Swaps in a minibinder for a siderophore-interacting protein

The starting design is a 64-residue minibinder that lays its fifth strand alongside a strand of its target, a siderophore-interacting protein from Actinomycetes.

Target sequence: MSELPRLMPTDPEMFRATVLSSTRVSASFQRVTLDGPGLDGFAWQGHDHWFRFFVPATPGAALVLPEVEGRSWWQAYLAIDEARRPHCSNYTVADLRRAGGRDTATEIDVDVVLHADETGQLAGRVARWAVAATPGTPVALLDQGPMFDPPADTRRVH

Starting design: MITYKQLSENVEEYTIPIPDGEIKLTIYLKDPLDPGYYWLVTTHSWYDPEFGDVEVHKVLRFRR

Predicted starting complex, target first:
């Protein structure tokens, strides 16, 4: 029983992609654009559509993804040897583009907030990855769909 | 109880409690590198029995 309807799918689909570009779009935001044929099946459901974002932990590292055979993706993720485990954080789809024509790849934008920690260094493993990300870097999106319908009382706090 | 914090001259944050966590609304009002736009980051944080603490960042950019 869920009192708040959070839409977390029981069998989420993993989409493999590559970094097309990573661009600083403001003082506080980095835009990572992803492409690749693995994104052709991704169905964007609007601004509340989120995913778990898997990125390599070190530059040039292979992307090791959870093997879900007989267990949840979370258990499979924690089973990856720590030295090879990717970073994983949750983001929303900022934009999805599919130009017409048969050869046009799907592109997805992910906007990553950047903030400094107490020492003045960039906080967060995915944020640090994003500012250094280069074209061709392998990534993956574990689709989670829309987050949930907000309760009626949350509309009063905007 | 909703709380408010000014993180910097141009960044404000509201924290809204929910039964199993919180929602933060972080508003980026002025950025000299992106003039004419606001940014809103909605951070949903909650506890899930299977996954533990979950945090999702929704980032929106909109014209003034």
């Amino acid at each position: 029983m869920s009192e708040l309807p959070r839409l977390m799918p029981t069998d989420p689909e993993m989409f493999r992609a590559t970094v097309l570009s990573s661009t600083r779009v403001s003082a506080s935001f980095q835009r990572v654009t992803l492409d690749g044929p693995g994104l052709d099946g991704f169905a964007w459901q609007g601004h509340d559509h989120w995913f778990r974002f898997f990125v390599p932990a070190t530059p040039g590292a292979a992307l090791v993804l959870p093997e879900v055979e007989g267990r949840s993706w979370w258990q499979a993720y924690l089973a990856i040897d720590e030295a090879r485990r990717p970073h994983c954080s949750n983001y929303t789809v900022a934009d999805l583009r599919r130009a017409g024509g048969r050869d046009t790849a799907t592109e997805i934008d992910v906007d990553v907030v950047l903030h400094a920690d107490e020492t003045g260094q960039l906080a967060g493993r995915v944020a640090r990855w994003a500012v250094a990300a280069t074209p061709g870097t392998p990534v993956a999106l574990l689709d989670q769909g829309p987050m949930f319908d907000p309760p009626a009382d949350t509309r009063r706090v905007h | 109880m909703i709380t408010y914090k000014q993180l910097s001259e141009n960044v404000e944050e509201y924290t809204i409690p929910i039964p199993d966590g919180e929602i933060k609304l972080t508003i980026y009002l002025k950025d000299p590198l992106d003039p004419g736009y606001y940014w809103l980051v909605t951070t949903h944080s909650w506890y899930d029995p299977e996954f533990g603490d979950v945090e999702v960042h929704k980032v929106l950019r909109f014209r003034r």

Binder H57 pairs its backbone with target N90 and T92. Binder Y28, W39, V41 and V59 gather around target F29, while binder F51 reaches target M8, W73 and W74. All structures and binding effects here are computed predictions, not experimental findings. Each mutant carries swaps in the binder and is compared with the reference, the best design so far.

1. In I16T/D20P/E50K, the original D20 forms a salt bridge with target R6, E50 grazes target S72 and W74, and I16 makes no steady contact. Is predicted binding stronger or weaker? Prediction: Much weaker. The salt bridge disappears, and binder W46 leaves target W50. Either loss may contribute, but the swaps cannot be judged separately.

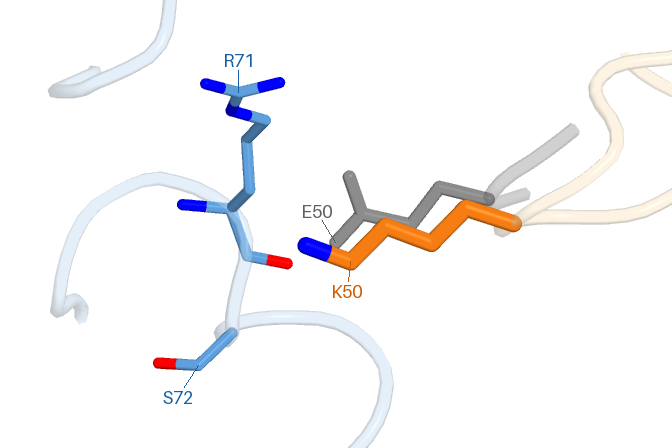
E50K beside target R71 and S72, with the old side chain gray, the new one orange and target residues blue. In every panel, a dashed line is a polar contact in that particular model; a bond that most other predictions lack is treated as absent in the text.

2. P32 is a loop residue with no lasting target contact. Will P32D let the modelled binder engage more strongly? Prediction: No, about as strongly. D32 finds no steady partner either, and the reference stays.

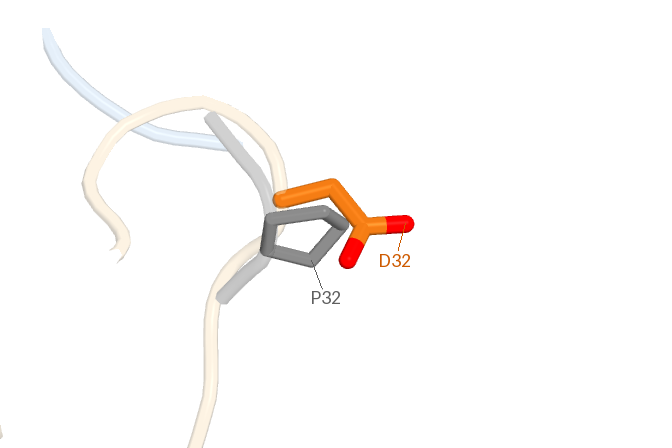
P32D, with no target residue close enough to draw.

3. K58, on the fifth strand, lies against target H47 and T92. What is the verdict on K58V: tighter, looser or the same predicted binding? Prediction: Tighter. This mutant becomes the reference. V58 meets target H47 and D48, although binder V41 loses target V113 and binder H57 loses its backbone pairing with target T92. Valine's preference for strands may outweigh those losses.

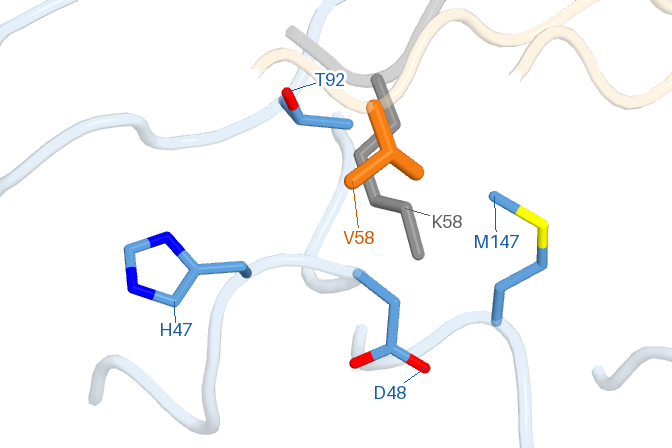
K58V with target H47, D48, T92 and M147.

4. D31 nestles against target S26 and A27, hydrogen-bonding to the serine and to the alanine's backbone. Which word fits modelled binding after D31A, stronger or weaker? Prediction: Weaker, by far. No reliable bound arrangement emerges. Alanine's side chain cannot accept hydrogen bonds, which suggests that the aspartate anchors this loop.

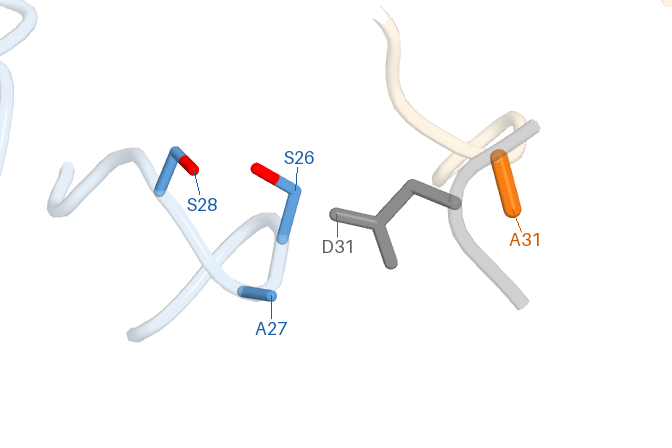
D31A laid onto the earlier design's pose, with target S26, A27 and S28.

5. L33 and D34 rest on target S26, while D20 now has no steady partner. Should we expect D20E/L33D/D34E to bind more strongly? Prediction: No, far less strongly. The binder's placement becomes uncertain. More negative charge in an already acidic loop is one possible cause.

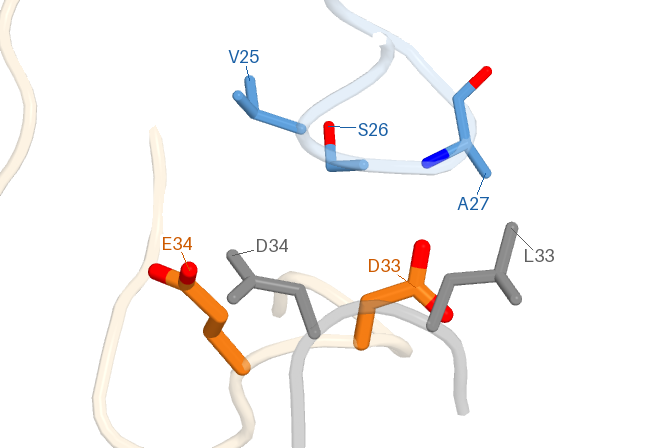
L33D/D34E with target V25, S26 and A27.

6. F51 touches target M8, W73 and W74, H57 has a backbone hydrogen bond to target T92, and P32 remains unengaged. Is P32D/F51Y/H57F predicted to bind tighter, looser or the same? Prediction: Tighter. All three swaps enter the reference. Y51 keeps the same neighbours, while F57 pairs with the backbone of target N90 and T92 and presses on target Y91 and V113. The binder shifts: its V41 regains target V113 and its V59 bonds to target T92, while its V58 leaves target H47 and D48 and its E50 loses a bond to target S72. Aromatic packing beside the paired strands plausibly helps, though no swap earns sole credit.

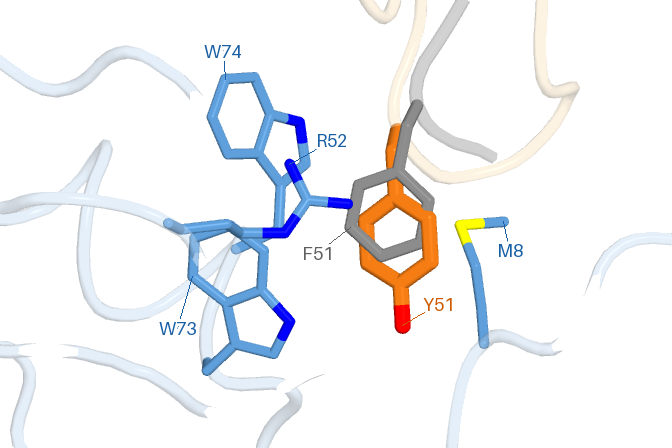
F51Y with target M8, R52, W73 and W74.

7. Y51F/E55Y/L60I alters Y51 at target M8, W73 and W74, E55 with its backbone bond to target N90, and L60 against target H47. Stronger or weaker in the model? Prediction: Much weaker. The complex has no dependable pose. Earlier designs accommodate F51, so suspicion leans toward E55Y or L60I.

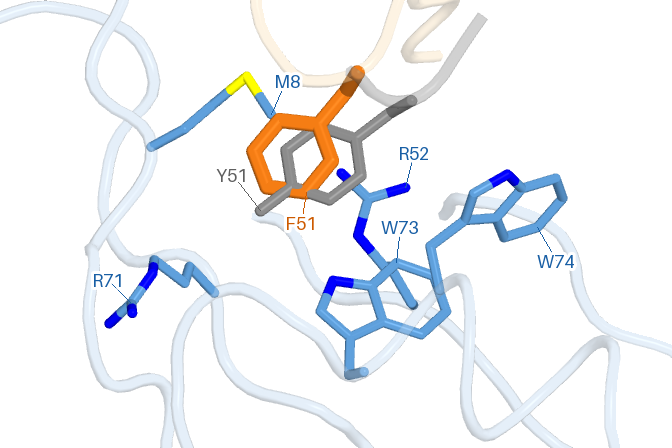
Y51F with target M8, R52, R71, W73 and W74.

8. L33 leans on target S26. Will L33F strengthen predicted binding? Prediction: No, it weakens it. F33 spreads across target R24, V25 and S26, so the contacts do not explain the decline. Touching more of the target need not help.

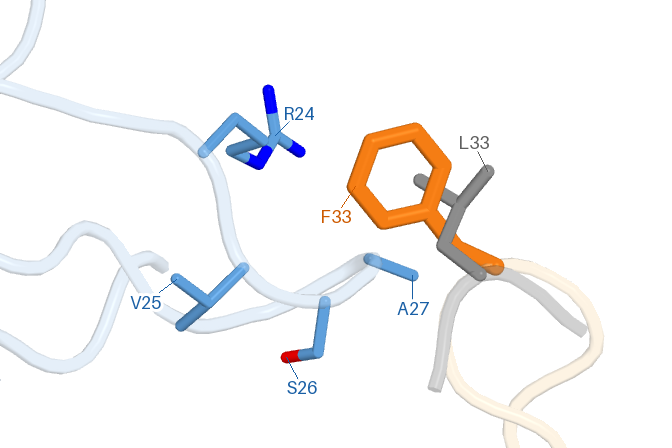
L33F with target R24, V25, S26 and A27.

9. Y28 covers target S28 and F29, D31 bonds to target S26 and A27, and V41 meets target F29 and V113. Do you expect Y28V/D31E/V41F to be tighter, looser or the same? Prediction: Far looser. No convincing placement remains. Shrinking one side chain, lengthening another and enlarging a third probably spoils the fit around target F29.

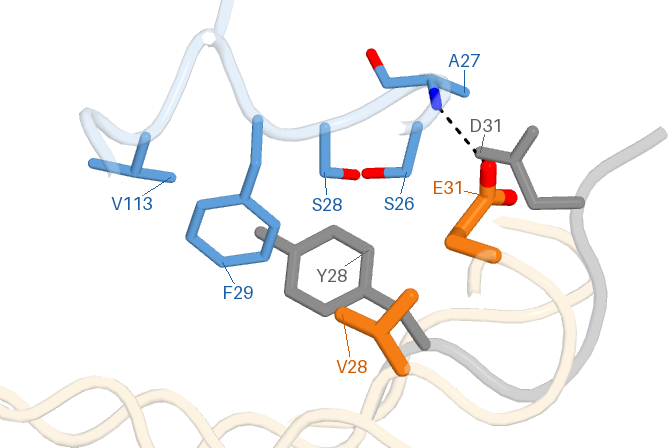
Y28V/D31E with target S26, A27, S28, F29 and V113.

10. S45, on the fourth strand, has no regular contact with the target. Is computed binding stronger or weaker with S45K? Prediction: Neither; about equal. K45 is also unengaged, which may be why the charge is tolerated. The reference is unchanged.

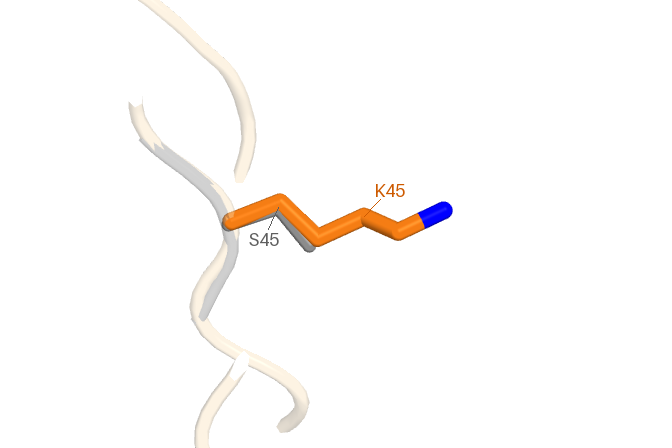
S45K, with no target residue near enough to show.

11. T26, on the third strand, makes no steady target contact. Will T26I give a stronger modelled interaction? Prediction: No, a much weaker one. The binder cannot be placed with confidence. Interface contacts offer no explanation; the threonine might matter to the binder's own fold.

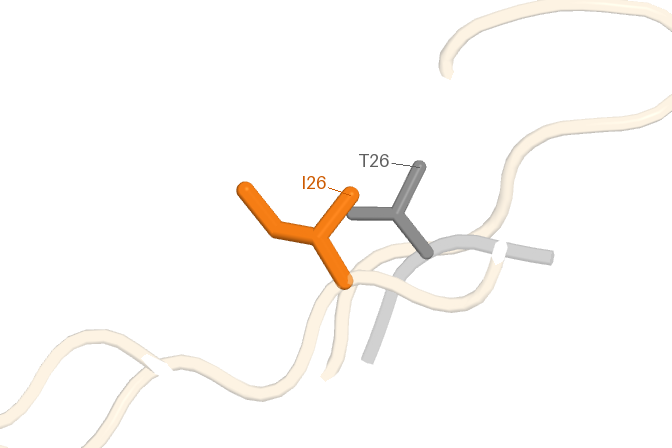
T26I, with no target residue within drawing range.

12. L33 touches target S26, Y51 meets target M8, W73 and W74, and F57 adds packing on target Y91 and V113 to its strand pairing. What is your forecast for L33V/Y51Q/F57M: tighter, looser or the same? Prediction: Looser. V33 keeps its contact. Q51 bonds to target R52 but leaves target M8 and W73, and M57 loses target N90 and Y91. Binder E50 gains contacts with target S72 and W74, apparently too little to replace the aromatic rings.

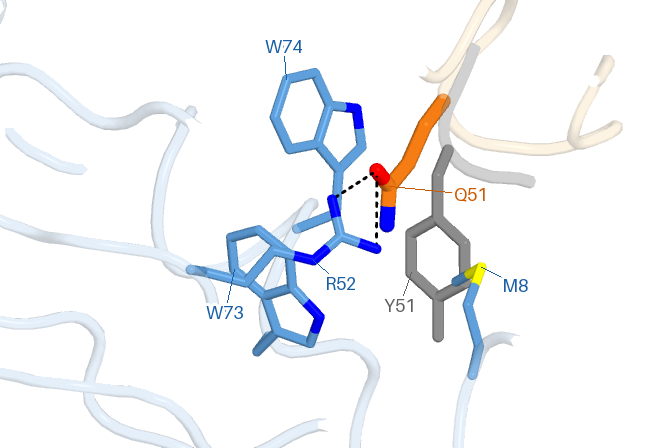
Y51Q with target M8, R52, W73 and W74.

13. V41 sits against target F29 and V113, V58 against target T92, and L60 against target H47. Which describes predicted binding for V41N/V58T/L60I, stronger or weaker? Prediction: Much weaker. No trustworthy pose results. Polar asparagine would suit the greasy patch poorly, though L60I, shared with mutant 7, is also suspect.

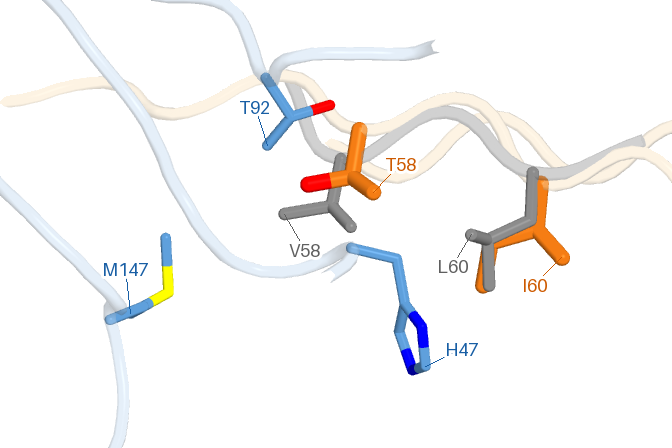
V58T/L60I laid onto the earlier design's pose, with target H47, T92 and M147.

14. L33 rests on target S26, E50 skims target S72 and W74, and F62 has no steady partner. Is L33F/E50A/F62L expected to engage more strongly? Prediction: Yes, more strongly. It becomes the reference. F33 contacts target V25 and S26, A50 just reaches target W74, and L62 stays unengaged. Since L33F alone hurts, the gain presumably needs E50A, F62L or both, but the contacts do not show why.

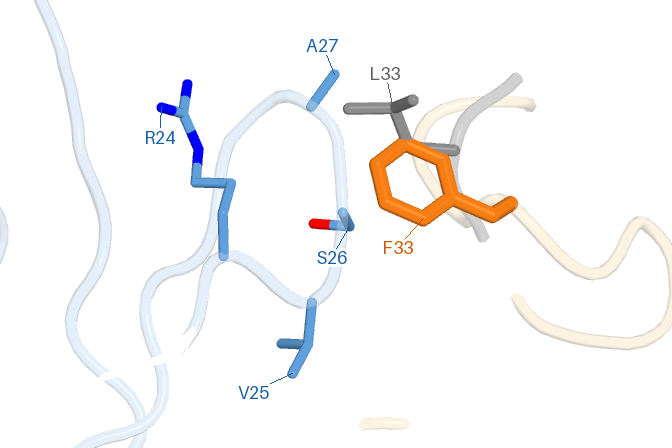
L33F beside target R24, V25, S26 and A27.

15. I18 brushes target R6, A50 brushes target W74, and F57 engages target N90, Y91, T92 and V113. Tighter, looser or the same modelled binding for I18N/A50E/F57M? Prediction: Looser. N18 and E50 only graze target M1 and S72, respectively. M57 keeps target T92 and V113 but again loses target N90 and Y91, and binder V41, V56 and V58 shed contacts. Methionine may seat the strand less well.

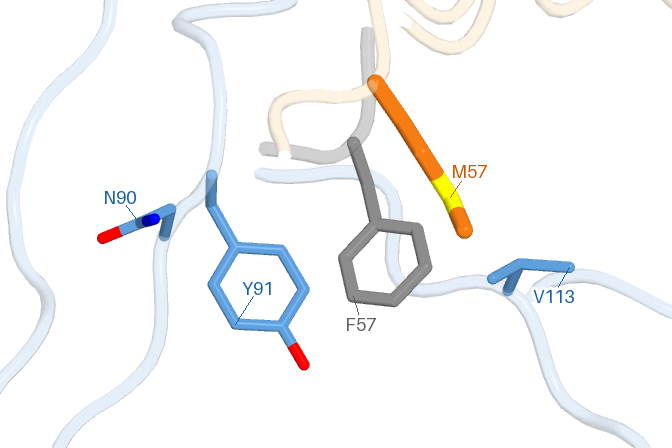
F57M with target N90, Y91 and V113.

16. D32 lightly touches target V25 and S26, V41 meets target F29 and V113, and Y51 covers target M8, W73 and W74. Is D32E/V41A/Y51H stronger or weaker in predicted binding? Prediction: Far weaker. E32 grazes target A27, H51 keeps the tyrosine's partners, and A41 loses target V113. The pose shifts, and binder D31 loses its hydrogen bonds to target S26 and A27, a likely source of the damage.

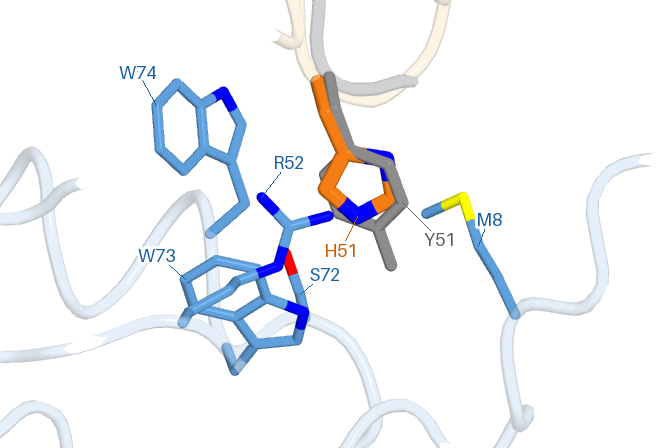
Y51H with target M8, R52, S72, W73 and W74.

17. P19 lies on target E3, Y51 on target M8, W73 and W74, and F57 along target N90 to T92 and V113. Will P19K/Y51D/F57Q bind more strongly in the model? Prediction: No, less strongly. K19 has no steady contact, and Q57 retains only a backbone bond to target T92. D51 forms a salt bridge with target R52 and a hydrogen bond to target W73, but these polar gains seem not to repay the lost packing.

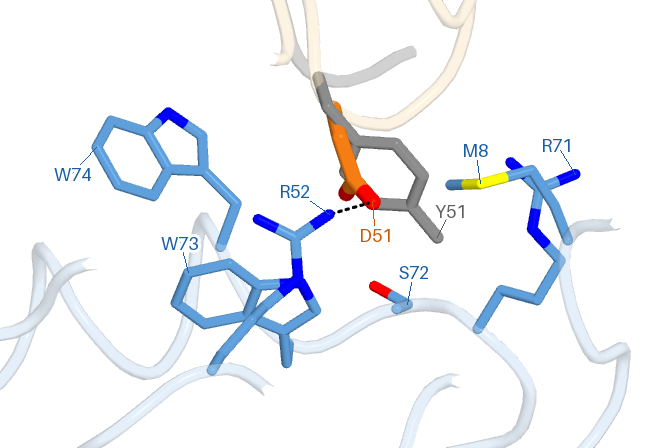
Y51D with target residues including M8, R52, W73 and W74.

18. F57 pairs with the target strand and touches target Y91 and V113, V59 meets target F29, T92 and D111, and L60 meets target H47. What verdict do you expect for F57W/V59N/L60P: tighter, looser or the same? Prediction: Much looser. The bound arrangement is unresolved. Proline could distort the strand, asparagine removes nonpolar surface, and tryptophan may be too bulky; their effects cannot be separated.

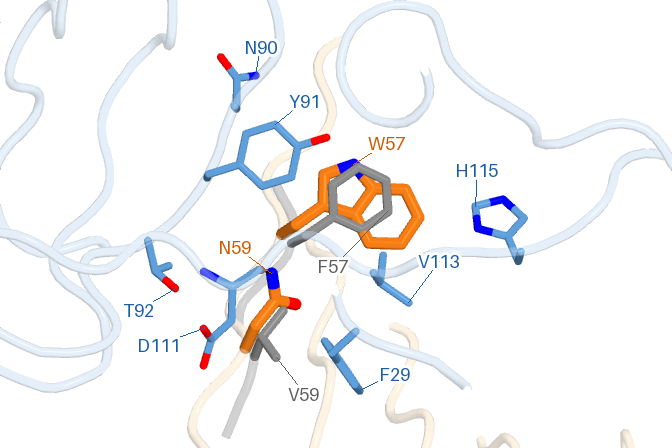
F57W/V59N with target residues including F29, N90, Y91, T92 and V113.

The best design is mutant 14, which carries P32D/L33F/E50A/F51Y/H57F/K58V/F62L and is predicted to bind far better than the start, with a confidently modelled interface.

Final design: MITYKQLSENVEEYTIPIPDGEIKLTIYLKDDFDPGYYWLVTTHSWYDPAYGDVEVFVVLRLRR

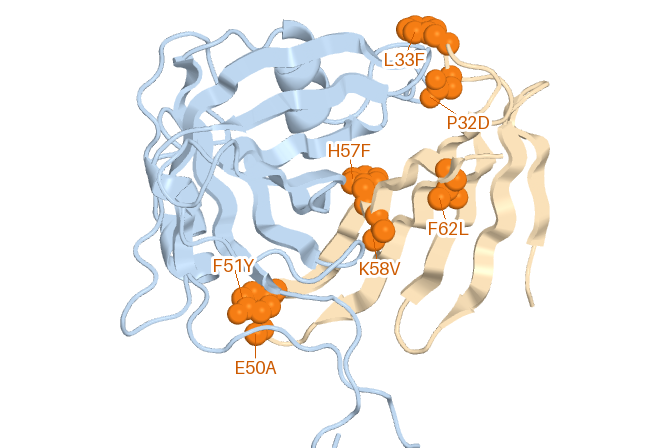
The final complex, with the target pale blue, the binder pale orange and side chains that differ from the start as orange spheres.

What does this target want from a binder? The predictions favor a strand paired with target N90 and T92, carrying phenylalanine at binder position 57 and valine at 58. They favor aspartate at binder position 31, hydrogen-bonded to target S26, A27 and S28, and tyrosine at binder position 51 against target M8, W73 and W74. Aromatic and nonpolar binder residues Y28, W39, V41 and V59 surround target F29. Binder H44 and W46, never varied, add packing on target F148 and W50, respectively.

The predictions argue against alanine at binder position 31, isoleucine at 26, and L33F on its own. Less certainly, because the swaps come in groups, they discourage trading the rings at binder positions 51 and 57 for polar or flexible side chains, resizing binder V41 or making it polar, and disturbing binder V59 or L60.